The starting design was an 84-residue helical minibinder, modelled against a POTRA domain of the outer membrane protein assembly factor BamA from Haemophilus influenzae.

Target sequence: YDLRSARIIGNLGGMSAELEPLLSALHLNDTFRRSDIADVENAIKAKLGERGYGSATVNSVPDFDDANKTLAITLVVDAG

Starting design: SKAEILEEFIEDKEEKVRRNPGKDAVAGPLLLSLEKSKDKIEKKDIIKLAEKTLKILDRIKTKNPKKIKEIKKKIKEIIKEAKS

Predicted structure:
């Protein structure tokens, strides 16, 4: 399965403009790699921690597209 | 396969709860992962993964047990529907 897209939702602590660029590390339209998602989750938590959100959580959710053999990832963030 | 990919996402959250049982923020994303996948994965695989998820939720130590109980109920409904 190829990674088609990724998005961030939830309580971003008003930091959407700082968190959205972190998705650029993902290799869209290439083979999905769970480690890439884990790295982005950690980058989001680190960015939120820099702004005082030390208890922030990030959890990912897959959404499969069988017709295209792809998946979309939703990163659920709670700044705390 | 899709089932293997979904299992990886679930196991990631299982590890978070294993390291810290207070990580109740995984519960909503776990339910959503199952809800988005239930019609896209074989019924036997959804049943297996939903049952695994219920075990993960049993380990959570939460200050909001009503929310976790609601999520477990919805996961049990997914299992019941998959078996029907």
């Amino acid at each position: 399965y190829d990674l088609r897209s990724a998005r961030i939702i939830g309580n971003l602590g008003g930091m959407s403009a700082e968190l959205e660029p972190l998705l650029s590390a993902l290799h869209l339209n290439d083979t999905f790699r769970r480690s890439d998602i884990a790295d982005v989750e950690n980058a989001i938590k680190a960015k939120l921690g820099e702004r005082g959100y030390g208890s922030a959580t990030v959890n990912s959710v897959p959404d499969f597209d069988d017709a295209n053999k792809t998946l979309a990832i939703t990163l659920v963030v709670d700044a705390g | 396969s899709k089932a293997e990919i979904l299992e990886e996402f679930i196991e990631d959250k299982e590890e978070k709860v294993r390291r810290n049982p207070g990580k109740d923020a995984v519960a909503g994303p776990l339910l959503l992962s199952l809800e988005k996948s239930k019609d896209k994965i074989e019924k036997k695989d959804i049943i297996k993964l939903a049952e695994k998820t219920l075990k993960i939720l049993d380990r959570i130590k939460t200050k909001n047990p009503k929310k976790i109980k609601e999520i477990k109920k919805k996961i049990k409904e997914i299992i019941k529907e998959a078996k029907s």

The binder rested its first two helices on a surface made largely of β-strands. In helix 1, Lys2, Ile5 and Leu6 gathered around target Phe64, Phe9 lay among target Phe32, Arg34, Ser60, Pro62 and Ile73, and Asp12 paired with target Arg34. Binder Lys13 and Lys16 hydrogen-bonded to the target backbone at Ser60 and Val58. Helix 2 followed the same strand from target Thr57 to Asp63, where binder Lys36 and the loop residue Lys40 formed salt bridges.

All structures and outcomes described here were computed predictions, untested by experiment. Each mutant was made from, and compared with, the best design so far, called the parent.

## Lys2→Ala

Lys2→Ala, at the start of helix 1, was predicted to boost binding. The lysine had lain against target Tyr1, Phe64 and Asp66, forming a salt bridge with the last. Alanine kept only the aromatic contacts. Elsewhere, binder Asp12 stopped packing against target Arg34, and binder Lys16 lost its salt bridge to target Glu41. These losses did not explain the gain, although a compact, helix-favoring residue may have suited the site better than a flexible lysine. This mutant became the parent.

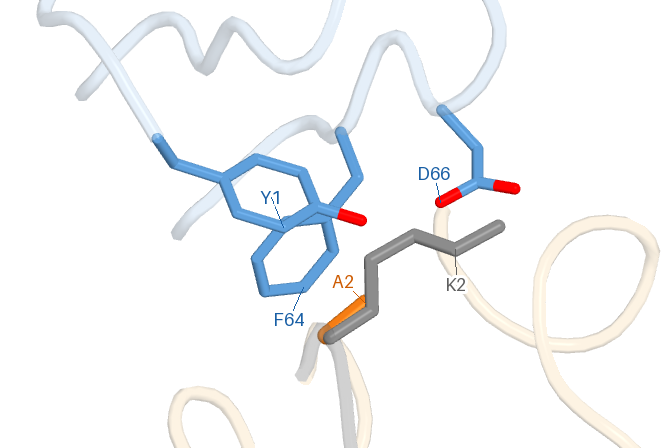
Lys2→Ala beside target Tyr1, Phe64 and Asp66, with the old side chain in gray, the new one in orange and target residues in blue. Throughout, dashed lines are the polar contacts of just the one model drawn; a bond that most other predictions lack is treated as absent in the text.

## Ala2→Asn

Ala2→Asn left predicted binding essentially unchanged. Asparagine retained the contacts with target Tyr1 and Phe64 and added a hydrogen bond to target Asp66, while the backbone of binder Ala25 lost its bond to target Asn59. Reaching the aspartate again seemed to offer little, and alanine was kept.

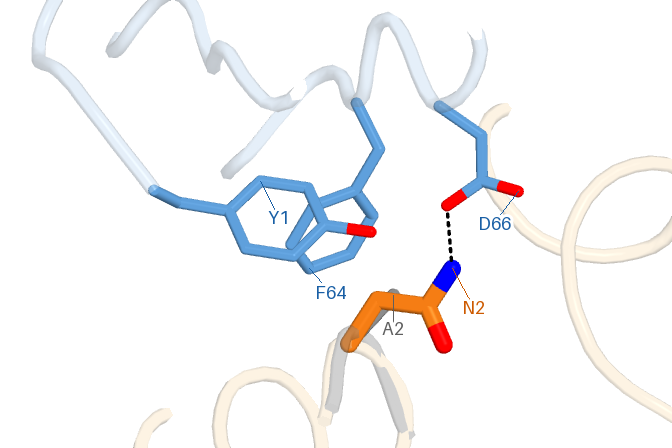
Ala2→Asn with target Tyr1, Phe64 and Asp66.

## Pro65→Lys

In helix 4, the predicted effect of Pro65→Lys was neutral. Neither residue made lasting contact with the target, which probably accounted for the indifference, although binder Ala2 drew away from target Tyr1. The parent was retained.

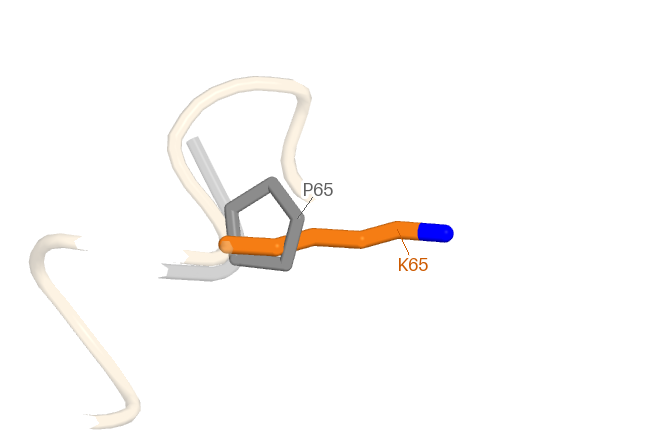
Pro65→Lys, with no target residue near enough to be drawn.

## Pro29→Ser

With Pro29→Ser in helix 2, the modelled interface deteriorated. Proline had rested against target Asn59 and Val76, whereas serine reached only the asparagine. The backbone bond from binder Ala25 to target Asn59 also disappeared, and new helix 1 contacts with target Phe32, Arg34 and Glu41 did not compensate. The nonpolar ring probably covered the valine better than a small hydroxyl side chain could, and proline stayed.

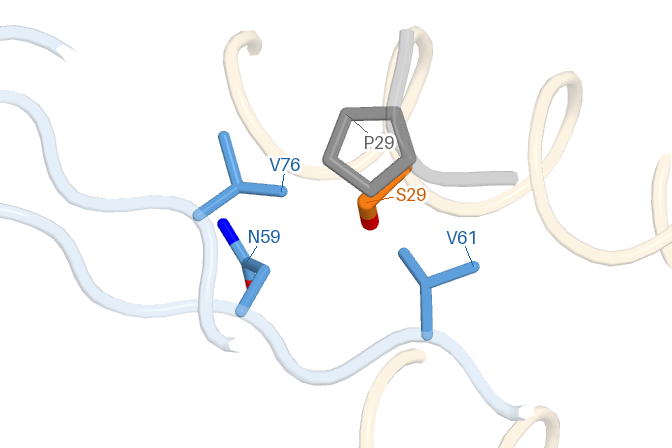
Pro29→Ser near target Asn59, Val61 and Val76.

## Lys36→Leu

Further along helix 2, Lys36→Leu had a slightly positive predicted effect. Leucine still lay against target Asp63 but gave up the lysine's salt bridge. Because binder Lys40 also paired with that aspartate, the charge may have been redundant, so that a helix-favoring nonpolar residue sufficed. The substitution was carried forward.

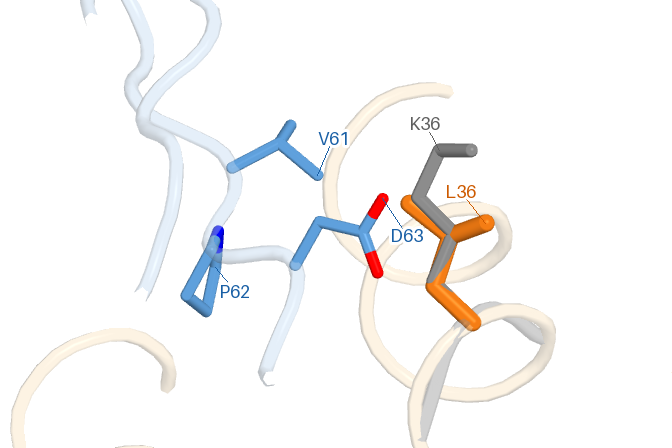
Lys36→Leu alongside target Val61, Pro62 and Asp63.

## Ala25→Ser

Ala25→Ser, early in helix 2, made no appreciable difference to predicted binding. Serine preserved alanine's contact with target Thr57, hydrogen-bonded to it, and made a backbone bond to target Asn59, while binder Ala2 lost touch with target Tyr1. Surface hydrogen bonds replace bonds to water, which may explain the lack of benefit. Serine was not adopted.

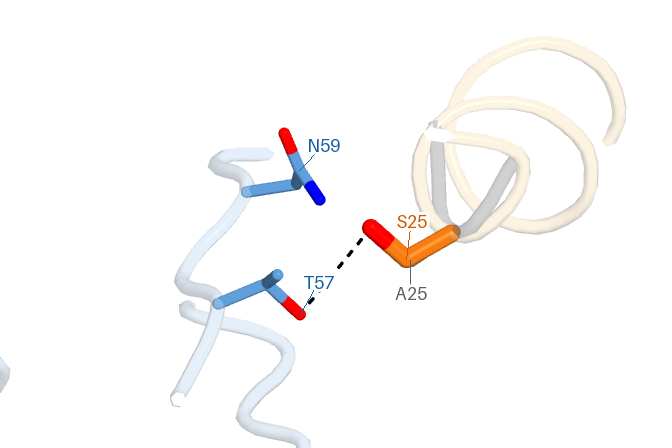
Ala25→Ser with target Thr57 and Asn59.

## Val26→Tyr

At the neighboring position, Val26→Tyr was predicted to diminish binding greatly. Valine had only grazed target Asn59, whereas tyrosine pressed against both it and target Thr57. Binder Lys23 gained contacts nearby, but the bond from binder Lys16 to target Asn59 was lost, as were the salt bridge from binder Glu8 to target Arg34 and the contact of binder Ala2 with target Tyr1. Binder Asp12 also approached the similarly charged target Glu41. Such scattered changes suggested that the bulky ring had shifted the whole binder. Valine was retained.

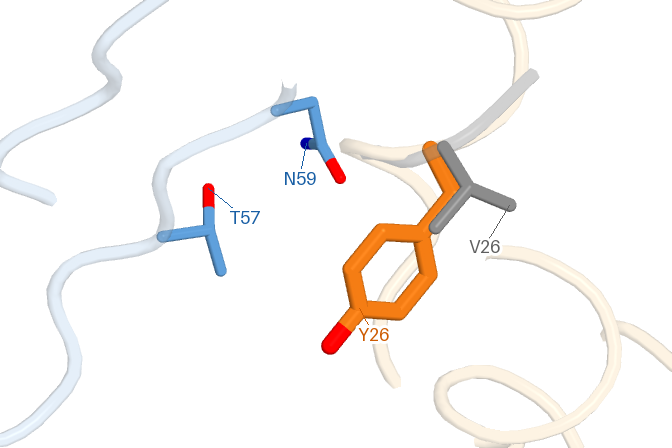
Val26→Tyr next to target Thr57 and Asn59.

## Ala25→Phe and Lys66→Glu

Together, Ala25→Phe and Lys66→Glu had a neutral predicted effect. Phenylalanine touched target Thr57, as alanine had, and found no further partner for its ring. Binder position 66, in helix 4, had no stable contact with either charge. Neither substitution was kept.

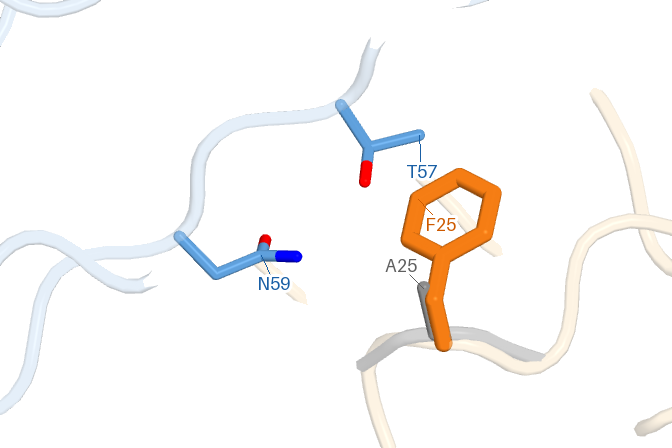
Ala25→Phe with target Thr57 and Asn59.

## Phe9→Leu

Predicted binding held steady after Phe9→Leu in helix 1. Phenylalanine had touched target Phe32, Arg34, Ser60, Pro62 and Ile73, of which leucine kept only Pro62, and binder Pro29 lost target Val76. However, binder Ile5, Ser33 and Ser37 gained contacts with target Phe32, Pro62 and Phe64, respectively. This repacking may have offset the smaller side chain. The parent stood.

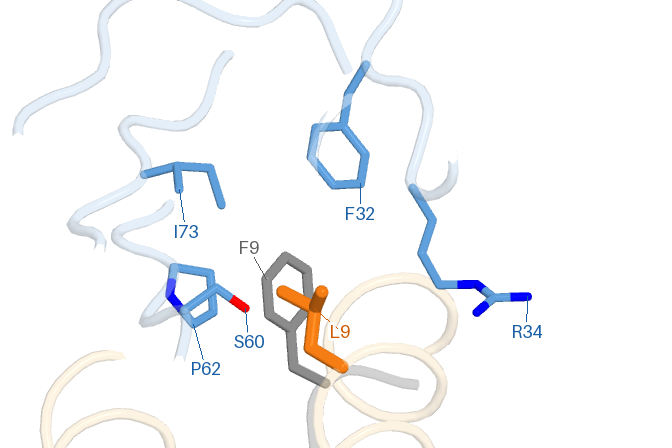
Phe9→Leu among target Phe32, Arg34, Ser60, Pro62 and Ile73.

## Lys13→His

Lys13→His, one turn along helix 1, caused the modelled interface to deteriorate sharply. Lysine had donated a hydrogen bond to the backbone of target Ser60, whereas histidine merely leaned on target Asn59. The shorter, stiffer side chain probably could not reach the carbonyl, and the absence of other contact changes suggested that this bond was an important anchor. Lysine remained.

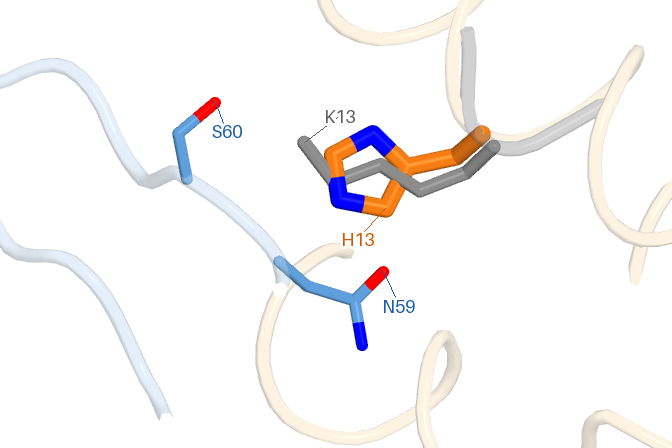
Lys13→His beside target Asn59 and Ser60.

## Phe9→Leu and Glu51→Lys

When Phe9→Leu was combined with Glu51→Lys in helix 3, the predicted effect was negative. Leucine again kept only target Pro62. Binder Ile5, Asp12 and Ser33 gained packing, but binder Glu8 lost its salt bridge to target Arg34. Since leucine alone had been tolerated, the decline pointed to the charge reversal or to the combination. Binder position 51 had no persistent target contact in either form, so the mechanism was unclear. The mutant was discarded.

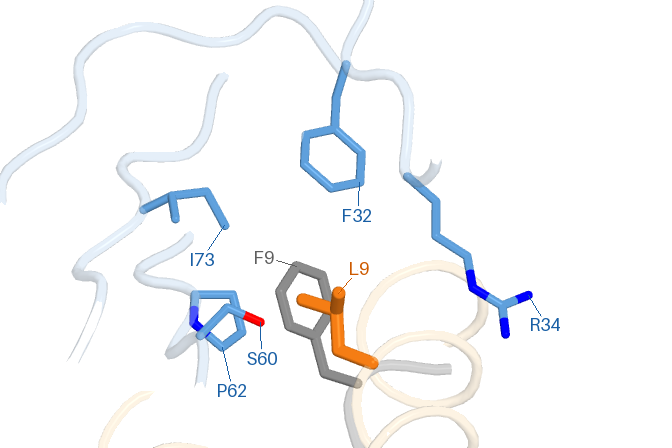
Phe9→Leu in the double mutant, with target Phe32, Arg34, Ser60, Pro62 and Ile73.

## Lys40→Asn

In the loop after helix 2, Lys40→Asn was predicted neither to boost nor to diminish binding. Asparagine lost the salt bridge to target Asp63, kept the packing and backbone hydrogen bond at target Phe64, and made similar contacts with target Asp66. Binder Ser37 also reached target Phe64, while binder Ala2 left target Tyr1. These exchanges apparently balanced, and lysine was kept.

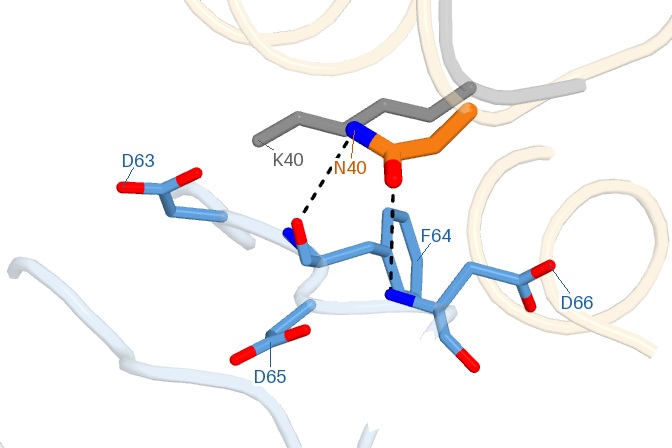
Lys40→Asn near target Asp63, Phe64, Asp65 and Asp66.

## Asp12→Glu and Ala25→Gln

With Asp12→Glu and Ala25→Gln, the modelled interface improved slightly. Glutamate maintained the salt bridge to target Arg34, though it lay close to the negative charge of target Glu41. Glutamine kept the contact with target Thr57 and extended to target Asp78. Either longer side chain could have contributed, and both entered the new parent.

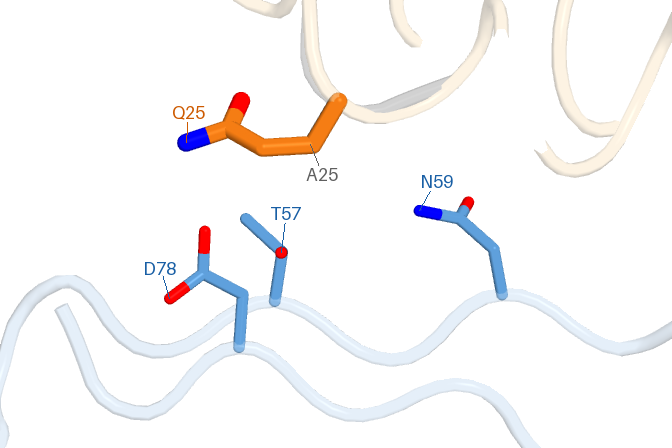
Ala25→Gln with target Thr57, Asn59 and Asp78.

## Lys40→Leu

The predicted effect of Lys40→Leu was negligible. Leucine stayed against target Phe64 but lost both the hydrogen bond to its backbone and the salt bridge to target Asp63. Lysine, asparagine and leucine all shared this packing, suggesting that the polar contacts were dispensable. The parent was unchanged.

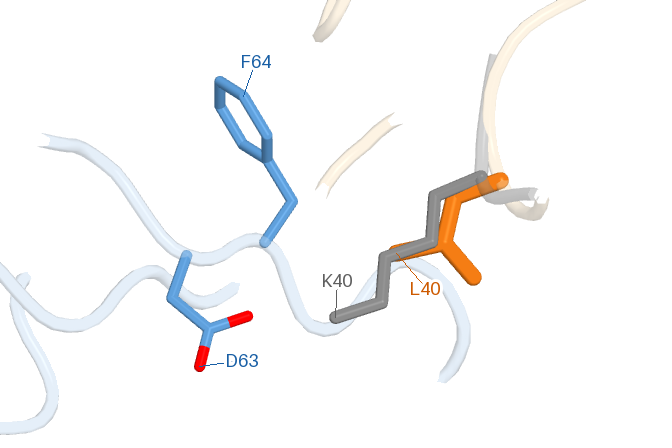
Lys40→Leu beside target Asp63 and Phe64.

## Gln25→Ser and Ile41→Leu

Gln25→Ser with Ile41→Leu left predicted binding much as it was. Serine touched target Thr57 but no longer reached target Asp78. In the loop, leucine just brushed target Phe64, where isoleucine had made no regular contact. Both changes may have been minor, or they may have cancelled, and neither was adopted.

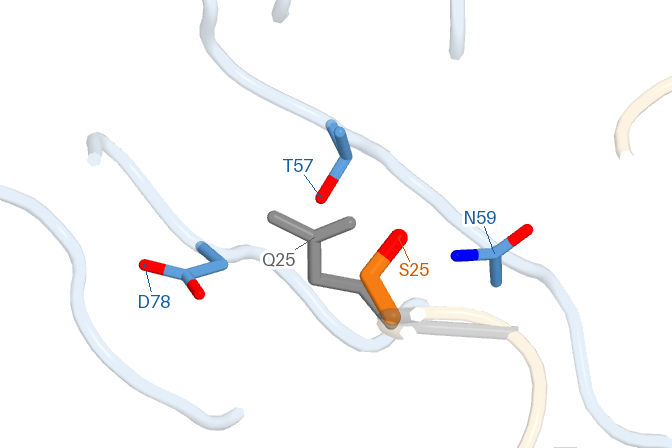
Gln25→Ser with target Thr57, Asn59 and Asp78.

## Glu12→Asp

The reversion Glu12→Asp had no clear predicted effect. Aspartate kept the salt bridge to target Arg34 while avoiding the close approach to target Glu41. Either acid therefore appeared adequate, and the earlier slight gain could not be assigned to glutamate's extra length. The parent kept glutamate.

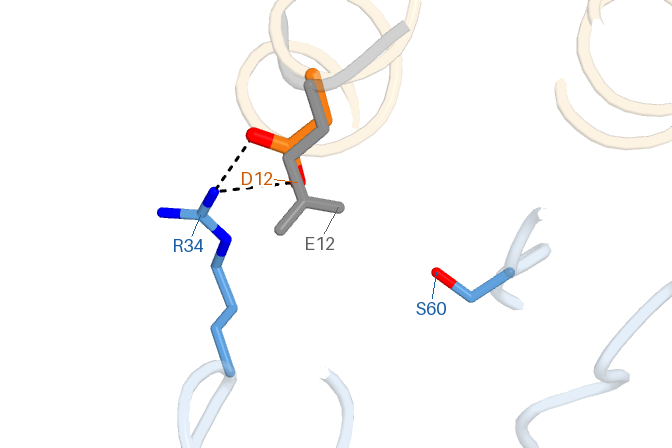
Glu12→Asp near target Arg34 and Ser60.

## Glu12→Asp and Ile71→Val

Pairing Glu12→Asp with Ile71→Val neither improved nor worsened the modelled interface. Aspartate again paired with target Arg34, and binder position 71 in helix 4 had no sustained target contact before or after. The parent was retained.

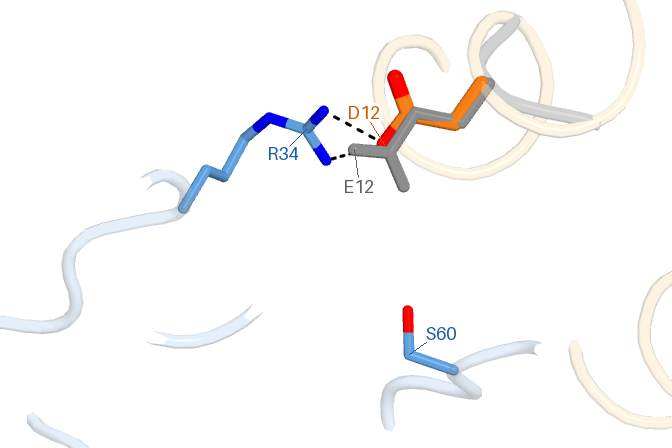
Glu12→Asp in the double mutant, with target Arg34 and Ser60.

## The final design and the target's preferences

The best design carried Lys2→Ala, Asp12→Glu, Ala25→Gln and Lys36→Leu. It was predicted to bind far better than the starting design, and its interface was modelled with confidence.

Final design: SAAEILEEFIEEKEEKVRRNPGKDQVAGPLLLSLELSKDKIEKKDIIKLAEKTLKILDRIKTKNPKKIKEIKKKIKEIIKEAKS

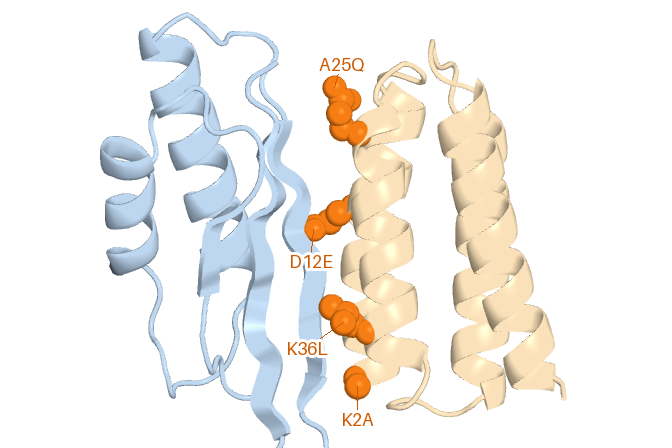
The final complex, with the target in pale blue, the binder in pale orange and the side chains that differ from the start as orange spheres.

The predictions favored a binder that followed the target strand from Thr57 to Phe64. Its clearest needs were a long hydrogen-bond donor at position 13, where lysine reached the backbone of target Ser60, and compact nonpolar packing at position 29, where proline covered target Val76. Binder Ile5, Leu6, Lys16 and Leu32 also lined the interface but were never varied. Alanine or asparagine was preferred to lysine at binder position 2, and leucine was slightly preferred at position 36, despite the salt bridges forfeited.

Elsewhere on the binder, the predictions accepted phenylalanine or leucine at position 9, either acid at position 12 opposite target Arg34, and varied side chains at positions 25 and 40. Additional contacts were not in themselves an advantage. The changes to avoid, according to the predictions, were serine at position 29, leucine at position 9 combined with lysine at position 51 and, above all, a bulky tyrosine at position 26 or histidine in place of the binder's Lys13.